The target, ribonuclease III from Funneliformis geosporum: MTYQLKKIDRIINSIKDDDLFKQALTHASYCNENNLGFSYERLEFLGDEILNFYTSLFIYHNFPDFAEGKMSKLKQLMVQESTLAYLSREIGLNRMNEEGKLEYLKLGEGEMKNQGANKSSILADIFESFVAALYLKKGGKTVYRFLSLTVFT

The starting design, a 66-residue minibinder: MRLRELEILIRTDDGVIVDGVERDDDRDRYRLIMRHELRSRDGEVFLIPSVETVTEAELDAVLARR

Predicted complex (target, then binder):
């Protein structure tokens, strides 16, 4: 299975220099060690709602014969932690640059040593916070396109 | 980062395709990469991803089906 990484990277690149994108990729451990106050938790909260809404909309439009119980089970599988963590890895939200340092994700030194860049909880969180940052900067149509390249393939 | 992937294609009667298996960082756990083959009203076929974390015993059971 191959994701359309060129299209996905174009979307990421459209906001990667924005302060909301940087916040969306900043873990609390980084902020704690650097005495900063802007980690991804509030964006994750918003992104959870946005992701669930567009996923429900996708299921509603594409599978009109599904009863609500089946719709709910499918949505759960699509947006659960393990699925989002997998997608974050596939699209490279935790990737390293040529110097072996994280390109986007910011972790404190302790979290880095504990393999934080591959923790499912962190990877799922930043998928949701990225969705929120993308929504706030580019709007719902861009979010739906991004989700169509990842969650709804 | 993905270091190693077992490429296993198993189709179930209910339209689930096991597309891969990854080792989790937890020693006794594995990630099953699955695709749910679904046909929309307009005839478009989606291969909707989901990932389940399973024990080694659960993985063995899945592999024994094929």
């Amino acid at each position: 299975m191959t994701y359309q990484l060129k299209k996905i990277d174009r979307i990421i690149n459209s906001i990667k220099d924005d302060d909301l994108f940087k916040q969306a990729l900043t873990h609390a451990s980084y902020c704690n060690e650097n005495n900063l106050g802007f980690s991804y938790e509030r964006l994750e909260f918003l992104g959870d709602e946005i992701l669930n809404f567009y996923t429900s909309l996708f299921i509603y439009h594409n599978f009109p014969d599904f009863a609500e119980g089946k719709m709910s089970k499918l949505k759960q599988l699509m947006v659960q932690e393990s699925t989002l963590a997998y997608l974050s890895r596939e699209i490279g939200l935790n990737r390293m640059n040529e110097e072996g340092k994280l390109e986007y994700l910011k972790l404190g030194e302790g979290e880095m040593k504990n393999q934080g860049a591959n923790k499912s909880s962190i990877l799922a969180d930043i998928f949701e916070s990225f969705v929120a940052a993308l929504y706030l900067k580019k709007g719902g149509k861009t979010v739906y396109r991004f989700l169509s390249l990842t969650v709804f393939t | 980062m993905r270091l190693r992937e077992l490429e296993i294609l198993i189709r179930t009667d209910d339209g689930v395709i096991v597309d891969g298996v990854e080792r989790d960082d937890d020693r006794d756990r594995y990630r099953l990469i699955m695709r749910h083959e679904l046909r929309s009203r307009d005839g478009e076929v989606f291969l909707i991803p989901s990932v389940e974390t399973v024990t080694e015993a659960e993985l063995d059971a899945v592999l024994a089906r094929r």

The binder's second and third strands lie against a largely hydrophobic target surface that includes Phe58, Phe63, Leu74, Leu77, Met78 and Tyr86. All structures and outcomes here come from computation, not measurement. Each mutant is made from and compared with the reference, the best design so far, and all mutations are in the binder.

## Mutant 1

In the third strand, Phe46 rests on target Phe58, Asn62, Phe63 and Thr153, and Leu47 on target Met1. What does F46W/L47R do?

The modelled interaction gets weaker. Trp46 trades target Thr153 for Phe152, and Arg47 only grazes Thr153. Binder Ser40 and Arg41 lose contacts with target Asn62, so the larger ring may displace the neighbouring strand.

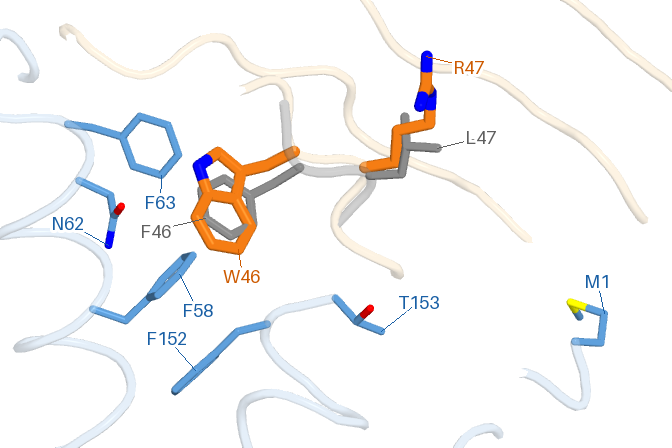
F46W/L47R near target Met1, Phe58, Asn62 and Phe63, with old side chains gray, new ones orange and target residues blue. The close-ups each come from a single predicted structure, whose polar contacts are dashed; the text goes by what most predictions agree on, which may be fewer bonds.

## Mutant 2

Second-strand Ser40 lies against target Asn62, and Leu47 against target Met1. How does S40G/L47R fare?

The modelled interaction strengthens, and this becomes the reference. Gly40 brushes target Asn62 and Phe63, while Arg47 keeps the Met1 contact. Binder Glu5 gains a salt bridge to target Lys73, and binder Asp25 and Arg41 hydrogen-bond to target Asn118 and the His61 backbone, respectively. Glycine may let the binder settle differently, though neither mutation is tested alone.

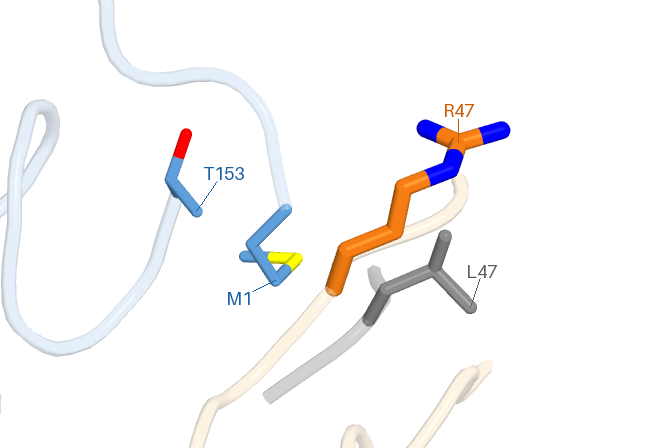
L47R beside target Met1 and Thr153.

## Mutant 3

Binder Phe46 covers target Phe58, Asn62 and Phe63, and Arg47 meets target Met1. What follows from F46E/R47Y?

The predicted interaction is far weaker. The binder cannot be placed reliably, so its contacts are unknown. A charge facing aromatic rings is a likely cause, although Tyr47 may contribute.

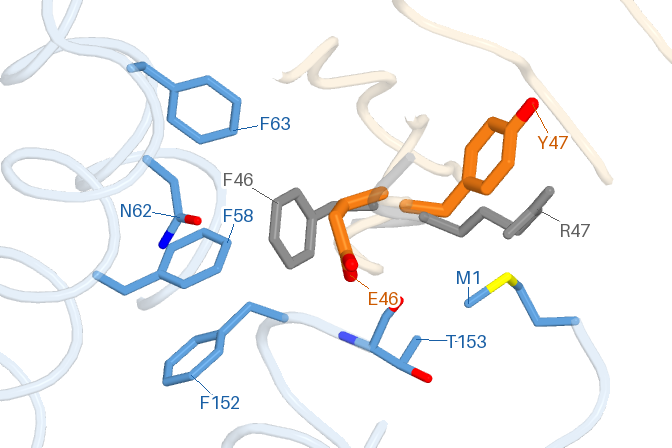
F46E/R47Y laid onto the reference pose, near target Met1, Phe58, Asn62 and Phe63.

## Mutant 4

Second-strand Arg39 skims target Phe63, while third-strand Pro49 lightly touches a cluster including target Tyr3, Tyr86, Leu87 and Val151. What about R39Y/P49F?

The modelled interaction weakens sharply. Tyr39 makes only glancing contacts, and Phe49 leans on target Met1. Binder Arg35 loses that residue, and the links to target Lys73 and His61 disappear. Proline's compact ring may fit where a phenyl group cannot.

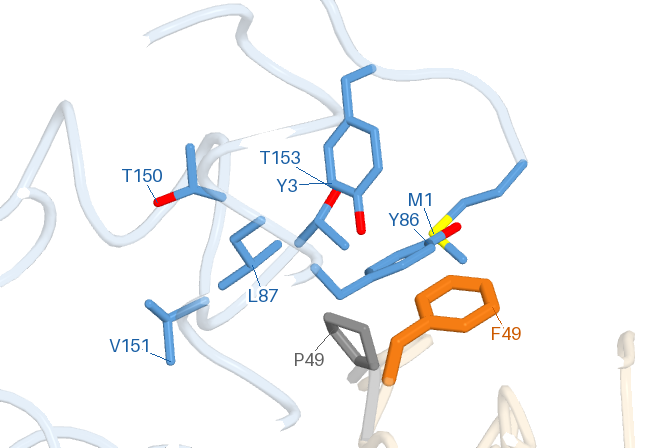
P49F among target Met1, Tyr3, Tyr86 and Leu87.

## Mutant 5

Glu5, in the binder's first helix, pairs with target Lys73, and loop residue Asp25 bonds to target Asn118. How does E5W/D25P compare?

It gives a weaker modelled interaction. Neither new residue holds a lasting target contact. Removing the carboxylates plausibly costs both polar links, but their shares cannot be separated.

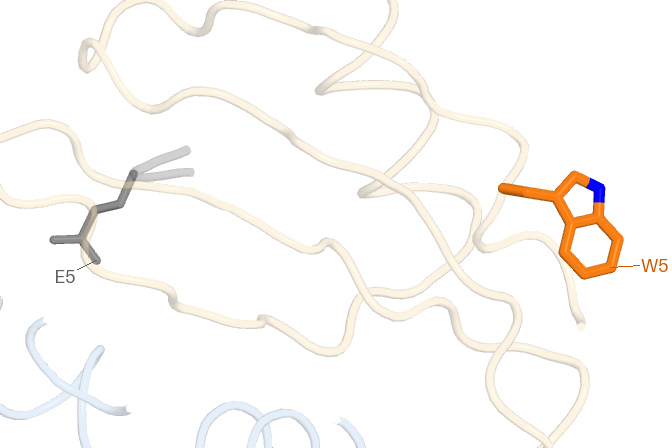
E5W with the old binder laid onto the new pose and no target residue near enough to draw.

## Mutant 6

Binder Asp25 bonds to target Asn118, while third-strand Glu44 has no stable target partner. What does D25E/E44R change?

The modelled interaction gets stronger, making this the reference. Glu25 forms a salt bridge with target Arg89, lies against Lys119 and Ser120, and hydrogen-bonds to Ser120's side chain and backbone. Arg44 merely brushes target Thr153. Glutamate's extra reach is the likelier explanation, though it is not isolated.

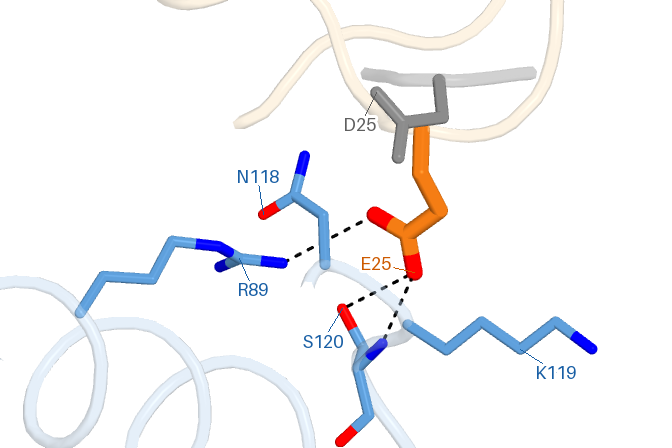
D25E with target Arg89, Asn118, Lys119 and Ser120.

## Mutant 7

First-helix Arg4 has no lasting target contact, and Phe46 sits on target Phe58, Asn62 and Phe63. What comes of R4D/F46W?

Predicted binding weakens. Asp4 stays unengaged. Trp46 reaches target Phe152, but binder Ile48 loses it, suggesting competition for space. The salt bridge to target Lys73 also goes.

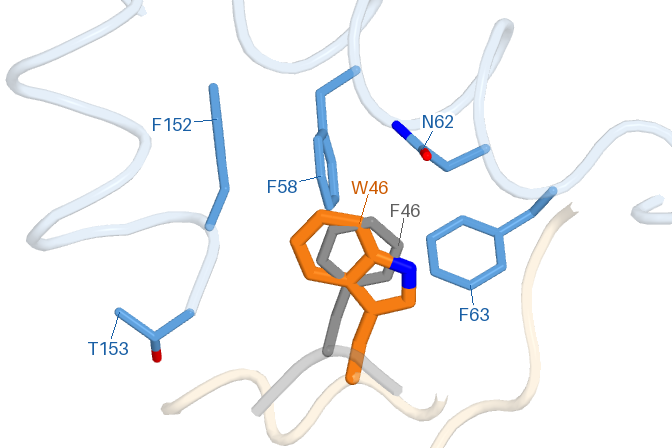
F46W against target Phe58, Asn62, Phe63 and Phe152.

## Mutant 8

First-strand Val16 makes no regular target contact, unlike Phe46 on the aromatic patch. How does V16I/F46W do?

The modelled interaction is weaker. Ile16 finds no partner, Trp46 adds target Phe152, and binder Arg47 loses a backbone hydrogen bond to target Thr153. The bulkier ring may nudge its own strand.

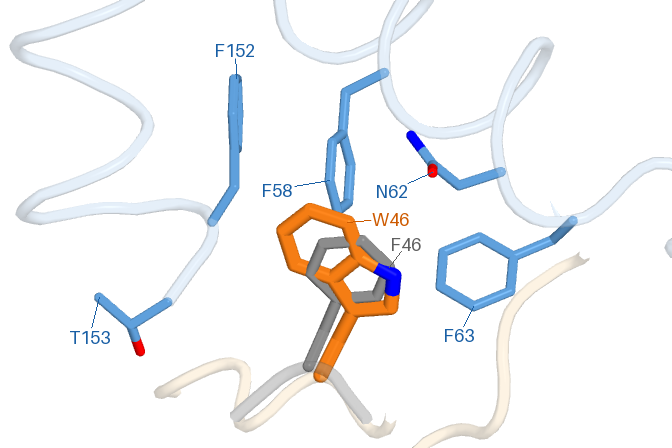
F46W near target Phe58, Phe63, Phe152 and Thr153.

## Mutant 9

Binder Arg39 grazes target Phe63, which also supports binder Phe46. What is the effect of R39P/F46W?

This pair weakens the modelled interaction. Pro39 keeps the light contact and Trp46 adds target Phe152, but the backbone bond to target Thr153 is again lost. Proline, lacking a backbone NH, could also disturb the sheet.

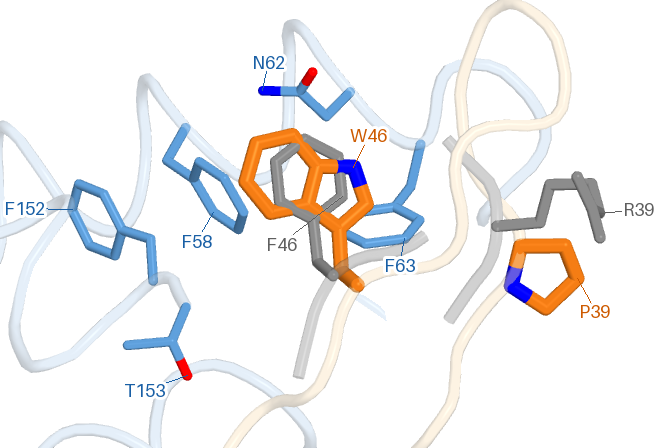
R39P/F46W beside target Phe58, Asn62 and Phe63.

## Mutant 10

On the third strand, Phe46 occupies the aromatic patch while Thr55 has no settled target contact. What happens with F46W/T55D?

The computed interaction loses strength. Asp55 remains free, and Trp46 reaches target Phe152. Binder Met1, Glu5 and Arg31 lose contacts with target Leu77, Lys73 and Arg89, respectively, hinting at a shift of the whole binder.

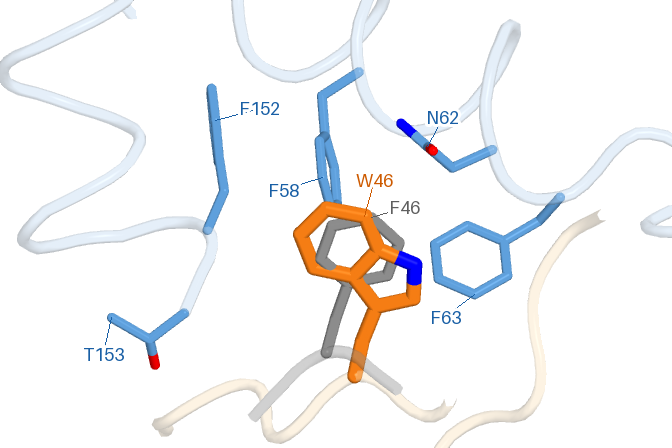
F46W with target Phe58, Phe63 and Phe152.

## Mutant 11

In the binder's loop, Asp24 brushes target Ser120, and Glu25 engages target Arg89, Lys119 and Ser120. What does D24L/E25N bring?

A weaker modelled interaction results. Neither replacement keeps a dependable contact. Asparagine is neutral and shorter than glutamate, so it probably lacks both the charge and the reach for Arg89.

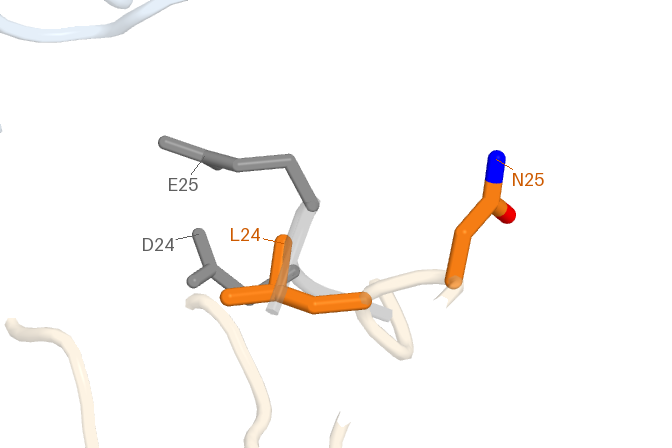
D24L/E25N with the old binder laid onto the new pose and no target residue within drawing range.

## Mutant 12

Binder loop residue Asp13 has no persistent target contact, and third-strand Ser50 rests on target Leu77. How does D13P/S50V turn out?

The modelled interaction gets weaker. Pro13 stays unengaged and Val50 still meets Leu77, while binder Arg47 loses its bonds to target Thr153 and binder Arg31 its packing against target Arg89. Contacts at the mutated positions do not explain this.

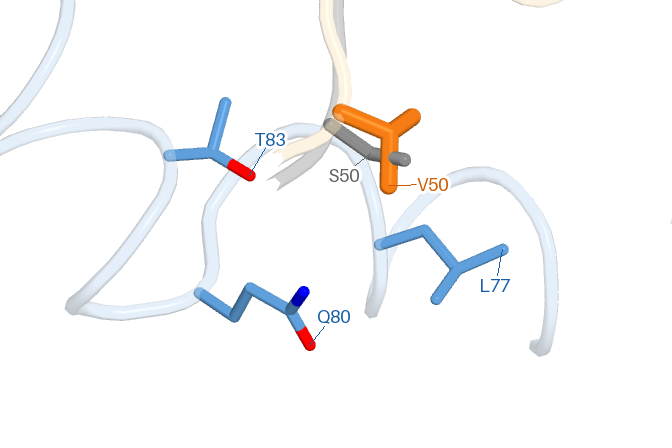
S50V near target Leu77, Gln80 and Thr83.

## Mutant 13

Second-strand Met34 lacks a stable target contact, and Phe46 lies on the aromatic patch. Where does M34Q/F46W lead?

Modelled binding is weaker. Gln34 gains nothing, Trp46 adds target Phe152, and the contacts lost in mutant 10 vanish again despite gains elsewhere. F46W is never tested alone, but its decline with such varied partners implicates tryptophan.

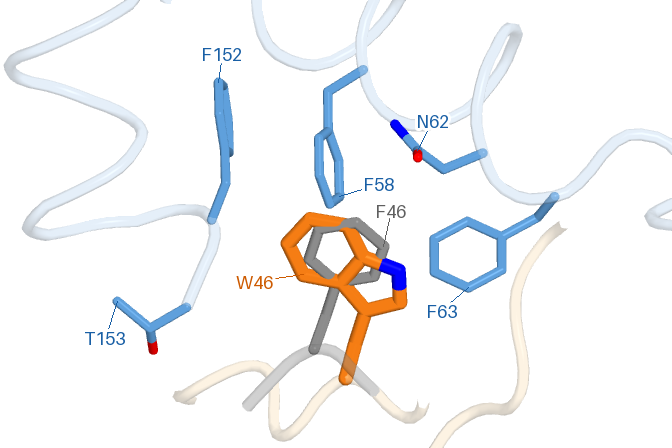
F46W beside target Phe58, Asn62, Phe63 and Phe152.

## Mutant 14

Third-strand Ile48 nestles against target Phe58, Met78 and Phe152, and Ser50 against target Leu77. What does I48F/S50Y do?

The modelled interaction becomes much weaker. Phe48 adds target Phe63 and Leu74, and Tyr50 keeps Leu77, yet binder Met1, Glu5 and Arg31 lose contacts. The added bulk may prop the surfaces apart elsewhere.

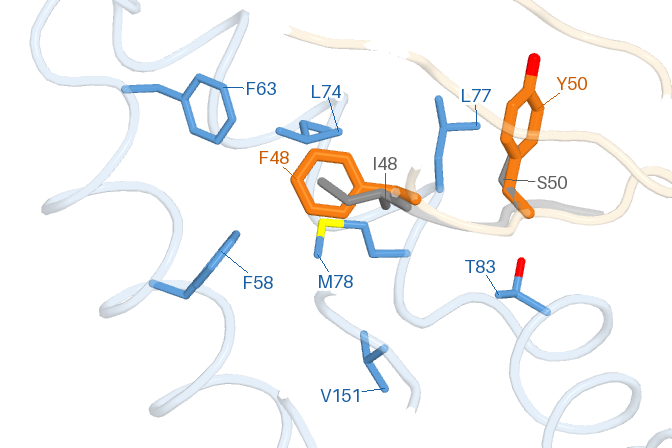
I48F/S50Y among target Phe58, Phe63, Leu74, Leu77 and Met78.

## Mutant 15

Second-strand Arg31 lies against target Arg89 despite their like charges, and Pro49 lightly touches the cluster around target Tyr86. How does R31Y/P49V fare?

The predicted interaction weakens. Val49 packs against target Tyr86 and Leu87, while Tyr31 skims target Ser120. Binder Glu22 takes over the Arg89 salt bridge from Glu25, which also loses contacts with target Lys119 and Ser120. That loss may outweigh the new packing.

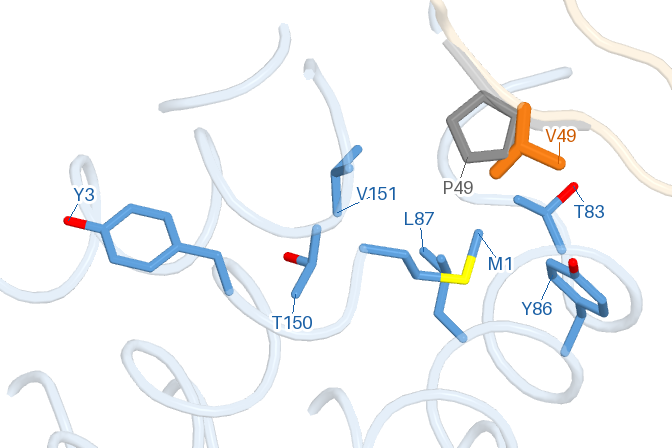
P49V with target Tyr3, Thr83, Tyr86 and Leu87.

## Mutant 16

Second-strand Ile33 touches target Tyr86. Third-strand Val51 rests on target Ser82, Thr83 and Tyr86, its backbone bonding to Gln80, Ser82 and Thr83. What follows from I33L/V51Y?

The modelled interaction is far weaker. Leu33 retains Tyr86, but Tyr51 loses the Gln80 bond and Thr83 packing, and the bridge to target Lys73 breaks. Tyrosine may be too large to let the strand lie close.

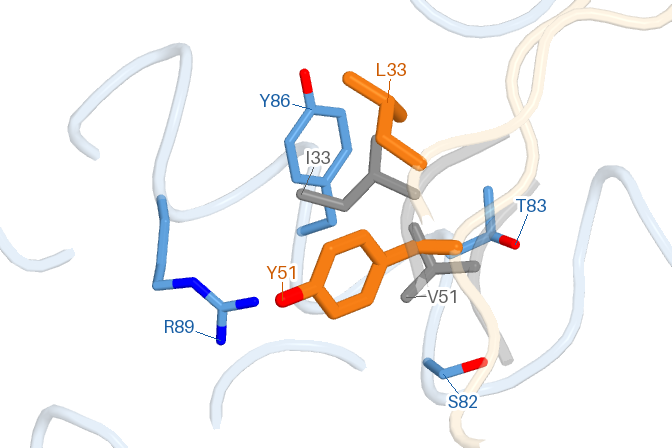
I33L/V51Y near target Ser82, Thr83, Tyr86 and Arg89.

## Mutant 17

Binder Arg31 meets target Arg89, and Phe46 meets target Phe58, Asn62 and Phe63. What about R31W/F46M?

Here the modelled interaction weakens. Met46 keeps the same partners and Trp31 spreads over target Ala85, Tyr86 and Arg89, but binder Glu25 again yields its salt bridge to Glu22. Either this exchange or the missing ring at position 46 could be responsible.

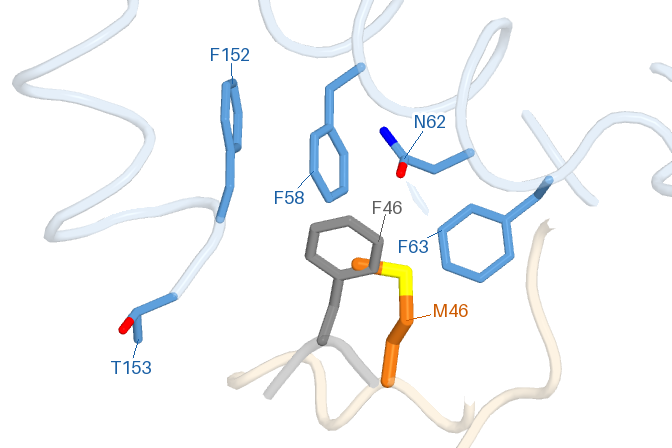
F46M against target Phe58, Asn62 and Phe63.

## What the target wants

The best design is mutant 6, carrying D25E/S40G/E44R/L47R, with a far stronger modelled interaction than the start: MRLRELEILIRTDDGVIVDGVERDEDRDRYRLIMRHELRGRDGRVFRIPSVETVTEAELDAVLARR

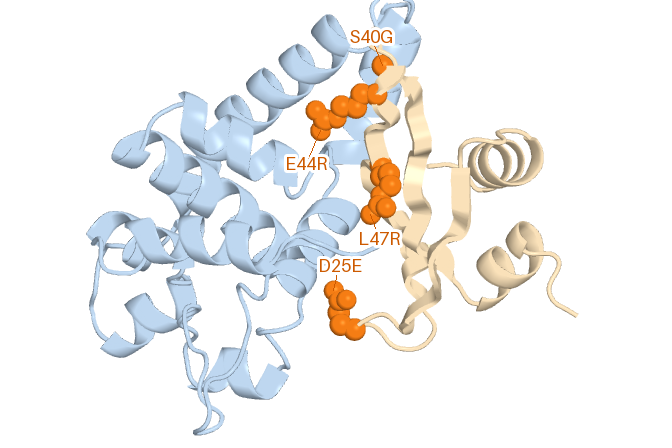
The final complex, with the target pale blue, the binder pale orange and side chains that differ from the start as orange spheres.

The predictions favor a closely fitted hydrophobic strand: binder Phe46 on target Phe58 and Phe63, Ile48 on target Met78 and Phe152, compact Pro49 and Ser50, and Val51 with its backbone bonded to target Gln80, Ser82 and Thr83. Binder Ile33 and Leu38 add hydrophobic packing, while Arg41 and Arg47 supply backbone bonds to target Asn62 and Thr153.

Around this core they favor acidic side chains, with binder Glu25 reaching target Arg89 and Ser120, and Glu5 facing target Lys73. Glycine at binder position 40 is favored in combination with Arg47.

Although every mutation comes in a pair, the predictions argue against replacing Phe46, enlarging positions 48 to 51, putting aromatics at 31, or removing those acids. Bigger side chains often gain a contact locally while the binder loses others elsewhere.